# A minibinder for Clostridial hydrophobic W from Eubacteriales

Target sequence: MNGQTSGTSGESKRLEAIEIQVDNKGYDLGIEYRTHIQNIGWQDWKHDGEISGTSNQGLRLEAIEVRLTGSDASRYDVYYRVQVENLGWLGWASNGAESGTAGYGYRLEGIEIVLVEKGTAFDTGSAAFYETAA

Starting binder: VSDDEYKVSPVAEKGGEKALKYFEENGPKRFDSREEYEERKEEIREKIAEELGLESTDDVMLLFIRERR

Predicted structure:
Amino acid sequence: MNGQTSGTSGESKRLEAIEIQVDNKGYDLGIEYRTHIQNIGWQDWKHDGEISGTSNQGLRLEAIEVRLTGSDASRYDVYYRVQVENLGWLGWASNGAESGTAGYGYRLEGIEIVLVEKGTAFDTGSAAFYETAA
Amino acid sequence: VSDDEYKVSPVAEKGGEKALKYFEENGPKRFDSREEYEERKEEIREKIAEELGLESTDDVMLLFIRERR
Repeated sequence: MNGQTSGTSGESKRLEAIEIQVDNKGYDLGIEYRTHIQNIGWQDWKHDGEISGTSNQGLRLEAIEVRLTGSDASRYDVYYRVQVENLGWLGWASNGAESGTAGYGYRLEGIEIVLVEKGTAFDTGSAAFYETAA
Repeated sequence: VSDDEYKVSPVAEKGGEKALKYFEENGPKRFDSREEYEERKEEIREKIAEELGLESTDDVMLLFIRERR
């Protein structure tokens, strides 16, 4: 926790792929996600446990979208934020919105995801997604 | 593959604000492998249910994330 800096060499910090799953007992609740990959673009939606991204290609993830599925999905909100090269942790996106950047060439370095019961107050903070005019 | 990071964010069906506060105070729990998470996930549900005052571990959901580098 302490001593982590965002200004060190980027190669060991670059996310190239991600897997997400919801482990629940008796709920009809799943998770879908897709990532925007350097030079390739947005991938198809993946679901619980599948890989979104590439392995050992040196291709950074730049953004992600996350959403809930299943008949119980309407009982919850999913919030997520990413740590981005040069920007640090962004604010929180929710329920399928974009998190990350477009047009900057900045890598994702981490992700946090929280699922809350619908109606729970949640402070999203700053913007969750930044896009250049280019 | 050894650079991968495995982490879990707890989610509780009930007590949404308490669960959120728990996450804010403790952060995600980290693991050395998916196998370790799978072996320990029921223990983790029990601990979280106790901390949040839940009647059943069935009310605890776990958001598992693997970050691949």

All structures and binding changes here were computed, not measured, with each outcome reflecting how a structure prediction model scored that variant's interface.

## The second strand and the helices

The first variant combined L62I, L63F and R68F, and was predicted to bind more weakly than the start. All three lay in the binder's second strand, which kept its backbone pairing with the target. F63 reached more hydrophobic residues, but F68 gave up arginine's salt bridge to target E19 and hydrogen bond to target S55, a plausible cost.

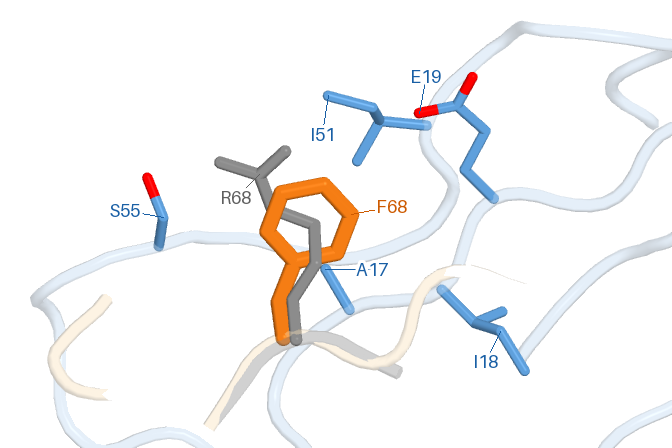
R68F beside target A17, I18, E19, I51 and S55, with the old side chain gray, the new one orange and target residues blue. Dashes in these pictures mark polar contacts in a single prediction; a bond that most other predictions lack is treated as absent in the text.

F23W with R69V left the score about level, so the start remained the best design so far. In the first helix, W23 added contact with target W92. The terminal V69 still touched target K13 but lost L15 and a hydrogen bond to the E109 backbone.

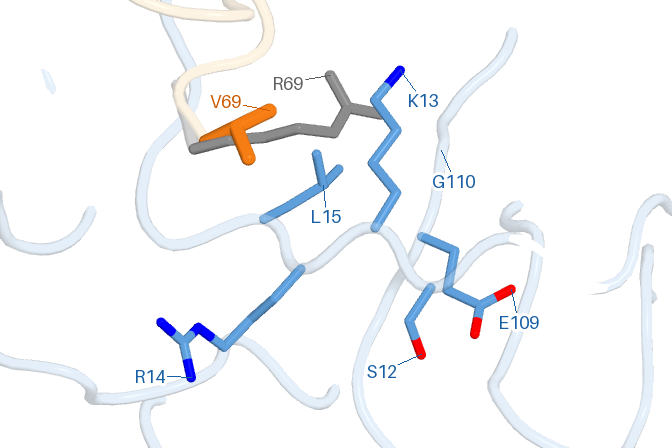
R69V near target K13, L15 and E109.

R34L and R45L together were predicted to be harmful. These second-helix arginines had hydrogen-bonded to target Q21 and the backbone of target D23. Leucine's side chain can make neither bond, suggesting that this polar edge was a poor place for it.

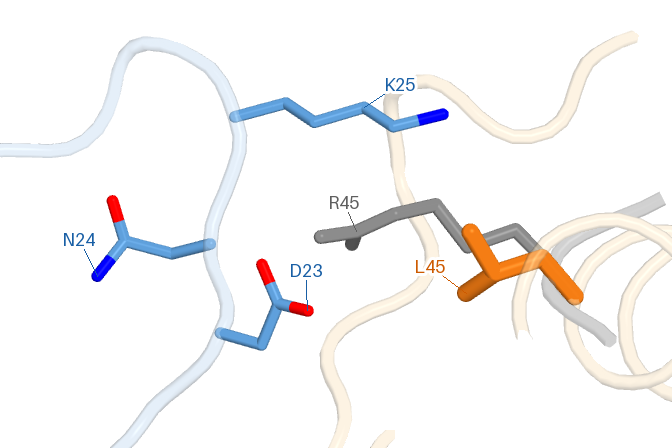
R45L beside target D23, N24 and K25.

Pairing E42Q with L62P was predicted to diminish binding. Neutral Q42 lost the salt bridge to target K25. P62 kept a backbone hydrogen bond with target D23, but proline generally suits strands poorly, so either mutation could have been responsible.

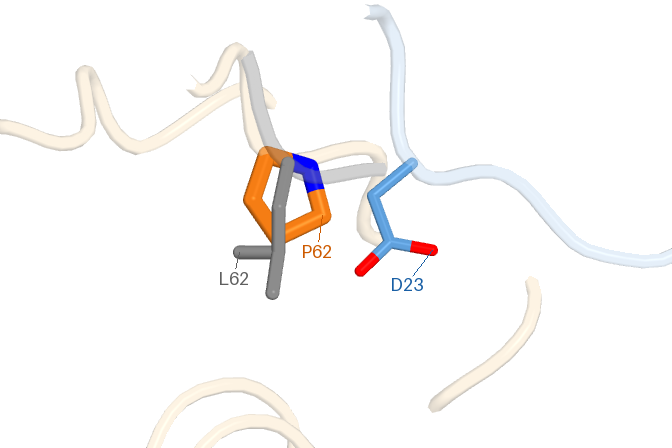
L62P next to target D23.

The variant carrying F23I, L63F and R69E was inferior by the score. I23 kept target V114 but lost E112, and E69 retained only target K13. F63 again reached target V22 and I31. Its presence in two weaker variants hinted that the ring was too bulky, though it was never tested alone.

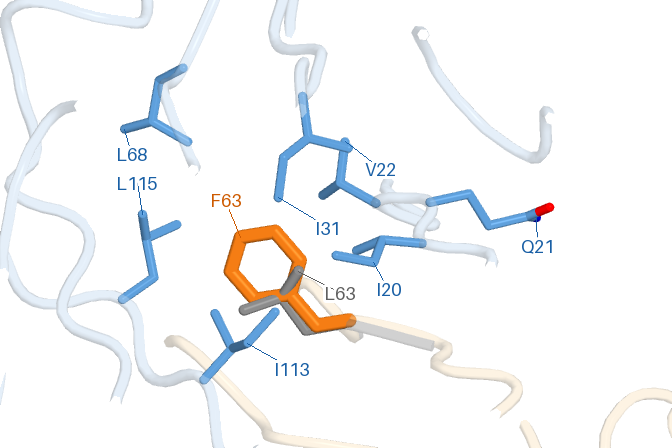
L63F among target V22, I31, I113 and L115.

## The loop at position 13 and the C-terminal end

E13Q with R69H was predicted to be harmless but brought no gain. Binder Q13 rested against target Y27 and Y76, shedding both a salt bridge to R75 and a close approach to the like-charged E117, effects that may have cancelled. H69 hydrogen-bonded to the backbone of target K13 and R14 instead of E109.

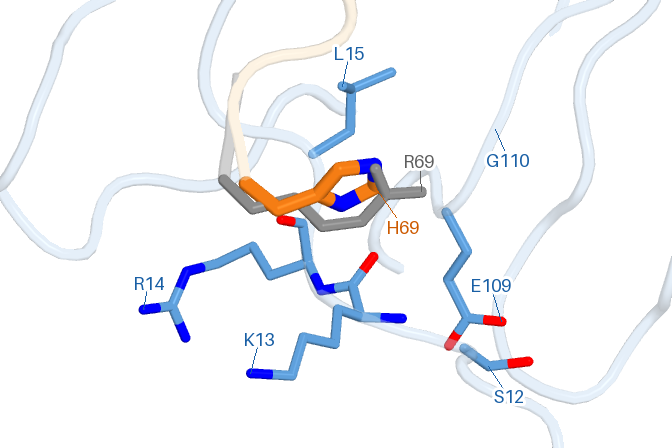
R69H beside target K13, R14, L15 and E109.

Predicted binding hardly moved with F23L and E67Q. L23 held only target V114, while Q67 preserved the packing on target L15 and I111 and the hydrogen bond to the I111 backbone. Position 67 apparently did not need its charge.

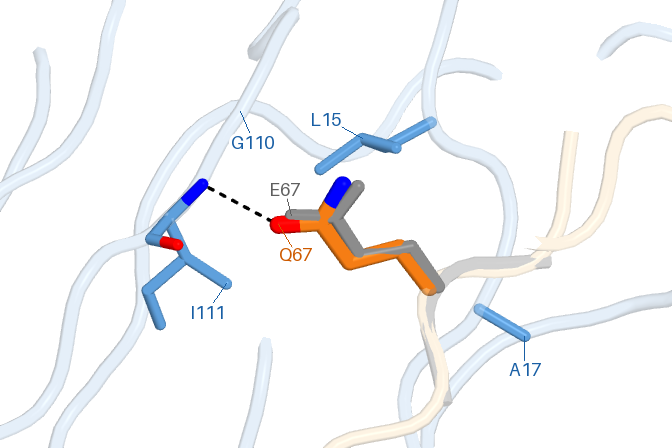
E67Q beside target L15 and I111.

## The first strand and its surroundings

V11F with L63I was predicted to bind more tightly and became the best design so far. In the first strand, V11 had touched target L115, and the larger F11 also covered Y76, V116 and E117. I63, whose branched side chain suits strands, kept target I113 and exchanged V114 for V22 and L115. Better hydrophobic packing was the likely reason, though neither mutation was isolated.

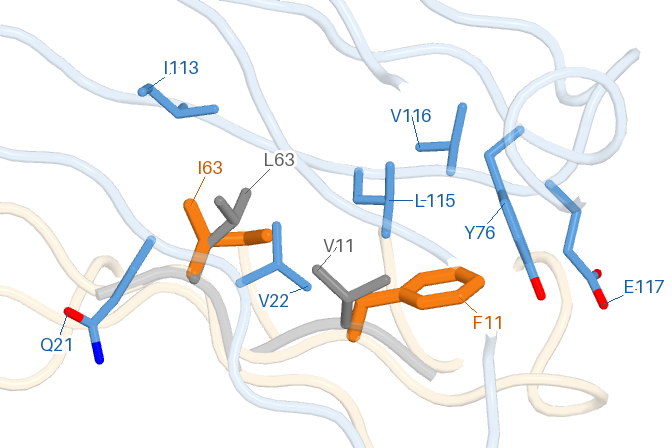
L63I and V11F with target V22, Y76, I113, L115, V116 and E117.

Adding E13A, F23M and Y37F to that design made no appreciable difference to the score, and they were not kept. Binder A13 retained only target Y27, and M23 just grazed target V114. F37 still lay against target D23 without tyrosine's hydrogen bond, suggesting that this bond was dispensable.

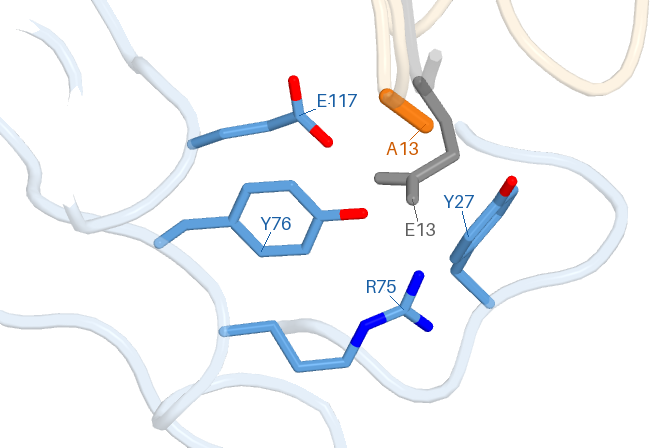
E13A near target Y27, R75, Y76 and E117.

F11V, L20Y and E42D were together predicted to be harmful. Returning to valine surrendered target Y76, V116 and E117, and Y20 lost leucine's contact with target F122. The shorter D42 no longer bridged to target K25 despite keeping its charge. Any of these losses could have contributed.

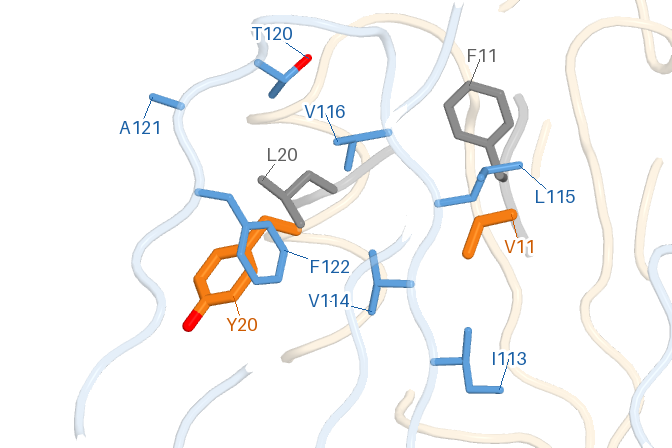
F11V and L20Y near target V114, L115, V116 and F122.

S9T with R69H scored about the same as the best design so far, which stayed in place. T9 kept serine's hydrogen bond to the backbone of target I113. H69 spread along target S12 through L15, but the broader contact brought no predicted benefit.

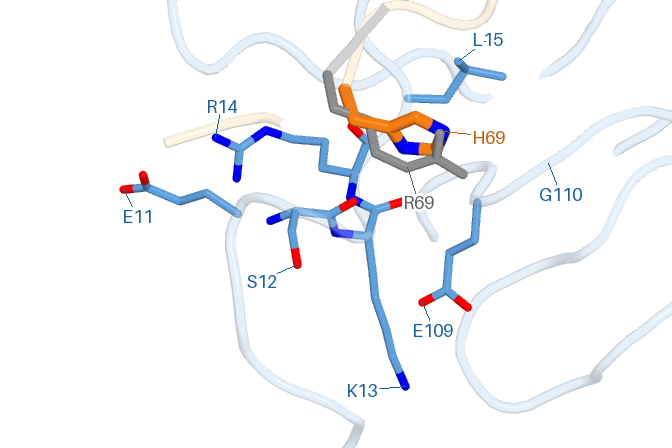
R69H along target S12, K13, R14 and L15.

## The loops and helix faces

D3N, Y37K and D59I were predicted to diminish binding sharply. N3 lost only a faint contact with target S12. K37 left target D23 for a hydrogen bond to Q21, and the loop residue I59 could not replace aspartate's hydrogen bond to target Y27. Since F37 had been tolerated, losing the ring may have mattered, as may placing a hydrophobic residue at 59.

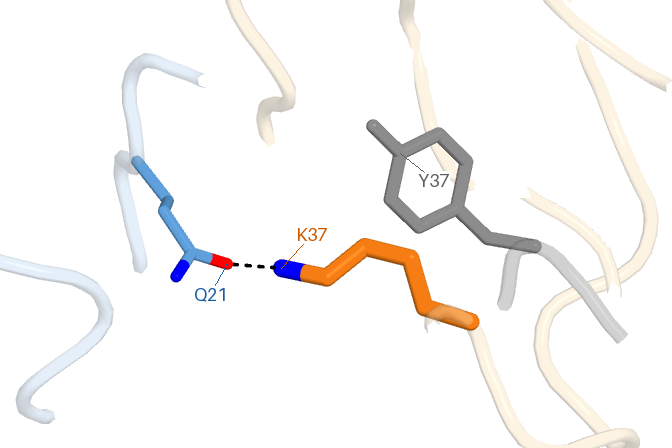
Y37K near target Q21, with the old binder laid onto the new pose.

The combination of E13V, A19T and R69H was superior by the score and was carried forward as the best design so far. Binder V13 kept target Y27, made a backbone hydrogen bond to Y76 and removed the negative charge near E117. Binder T19 reached target V116, where alanine had made no steady contact, and neighboring L20 gained target V116 and T120. H69 again bonded to the backbone of target K13 and R14. Because it had appeared in two level variants, the gain more plausibly came from V13, T19 or the combination.

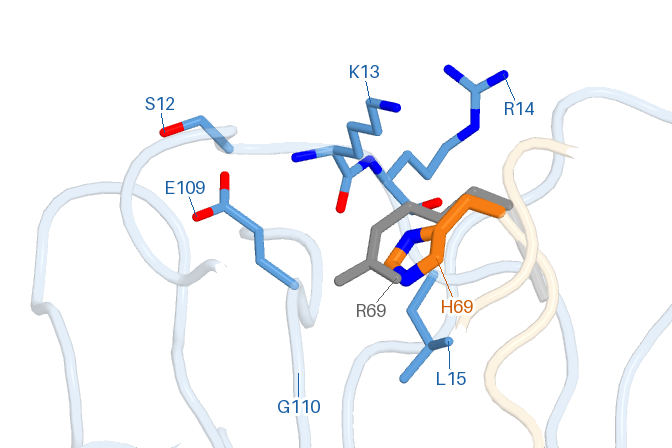
R69H with target K13, R14, L15 and E109.

## The two strands and the first helix

E5R, S9T and I48V left predicted binding essentially unchanged and were not adopted. R5 added a hydrogen bond to the backbone of target E109, and T9 preserved the one to target I113. Position 48, in the second helix, had no steady target contact with either side chain.

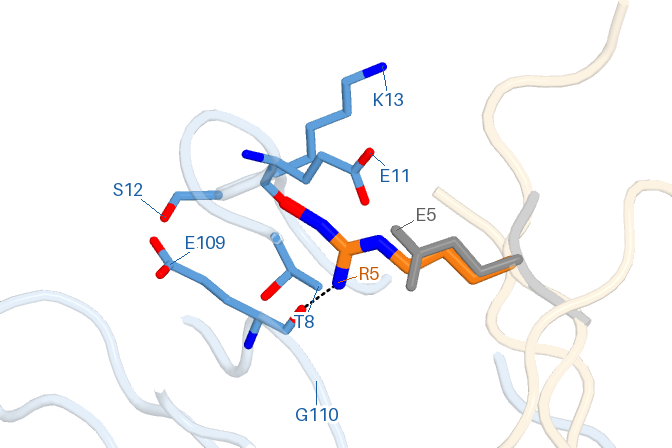
E5R near target K13, E109 and G110.

With K7D, S9V and V13Y, the binder was predicted to bind far more weakly. D7 and V9 lost the hydrogen bonds to the backbone of target I111 and I113, probably loosening the first strand. Y13 lay against target Y27 and Y76 without valine's backbone bond, and binder T19 and L20 both lost target V116.

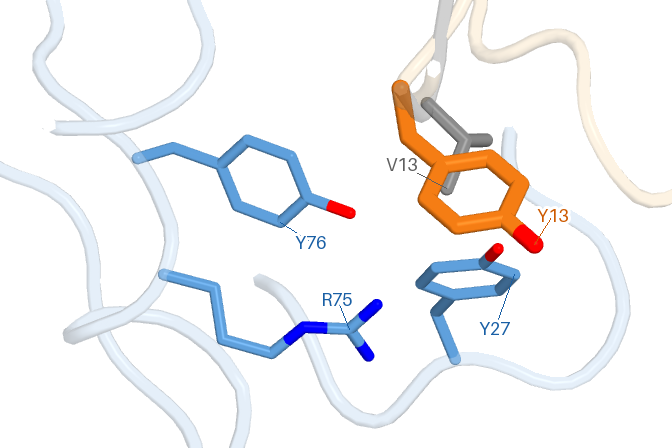
V13Y beside target Y27, R75 and Y76.

G16Y, P28T and F64T also produced a large predicted loss of binding. Binder Y16 contacted target E117 and T120, but its bulk may have displaced nearby residues, as binder V13 and G15 lost their backbone bonds to target Y76 and E117. T64 kept its backbone pairing with target Q21 but lost the ring's packing there. Position 28 had no steady contact before or after.

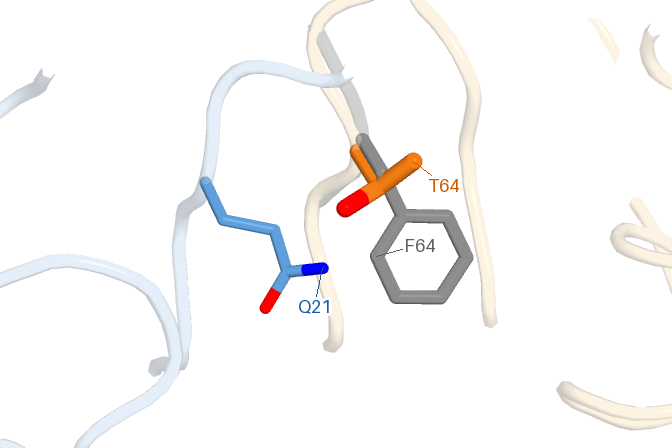
F64T next to target Q21.

## What the predictions favor

The best design overall carried V11F, E13V, A19T, L63I and R69H. It was far superior to the start by the score, and its interface was predicted with confidence.

Final binder: VSDDEYKVSPFAVKGGEKTLKYFEENGPKRFDSREEYEERKEEIREKIAEELGLESTDDVMLIFIRERH

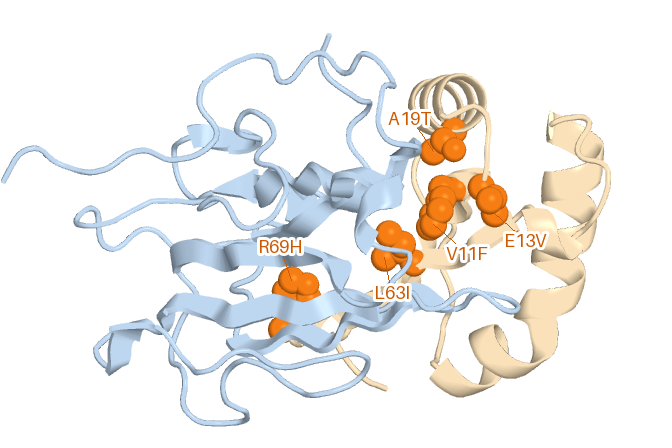
The final complex, with the target pale blue, the binder pale orange and side chains that differ from the start as orange spheres.

The predictions favored a binder strand pairing through positions 62, 64, 66 and 68 with target E16 to D23, and side chains at 7 and 9 able to hydrogen-bond to the backbone of target I111 and I113. Lysine served at 7, and serine or threonine at 9. They also favored hydrophobic cover for the target's strands and nearby residues: F11 on Y76 and L115, I63 and I65 around I113, V13 on Y27, and T19 and L20 on V116.

On the polar edge, the better-scoring designs kept binder R34, R66 and R68 near target E19, an aromatic ring at 37 and K41 by D23, and E42, R45 and D58 by K25. Binder positions 23 and 69 tolerated several side chains, and 67 accepted glutamine.

The predictions argued against hydrophobic replacements at 9, 34, 45, 59 and 68, aspartate at 7, lysine at 37, shortening or neutralizing E42, proline at 62, threonine at 64, and bulky rings at 13, 16, 20 and 63. Each of these came with other mutations, so each remains a suspect rather than a proven cause.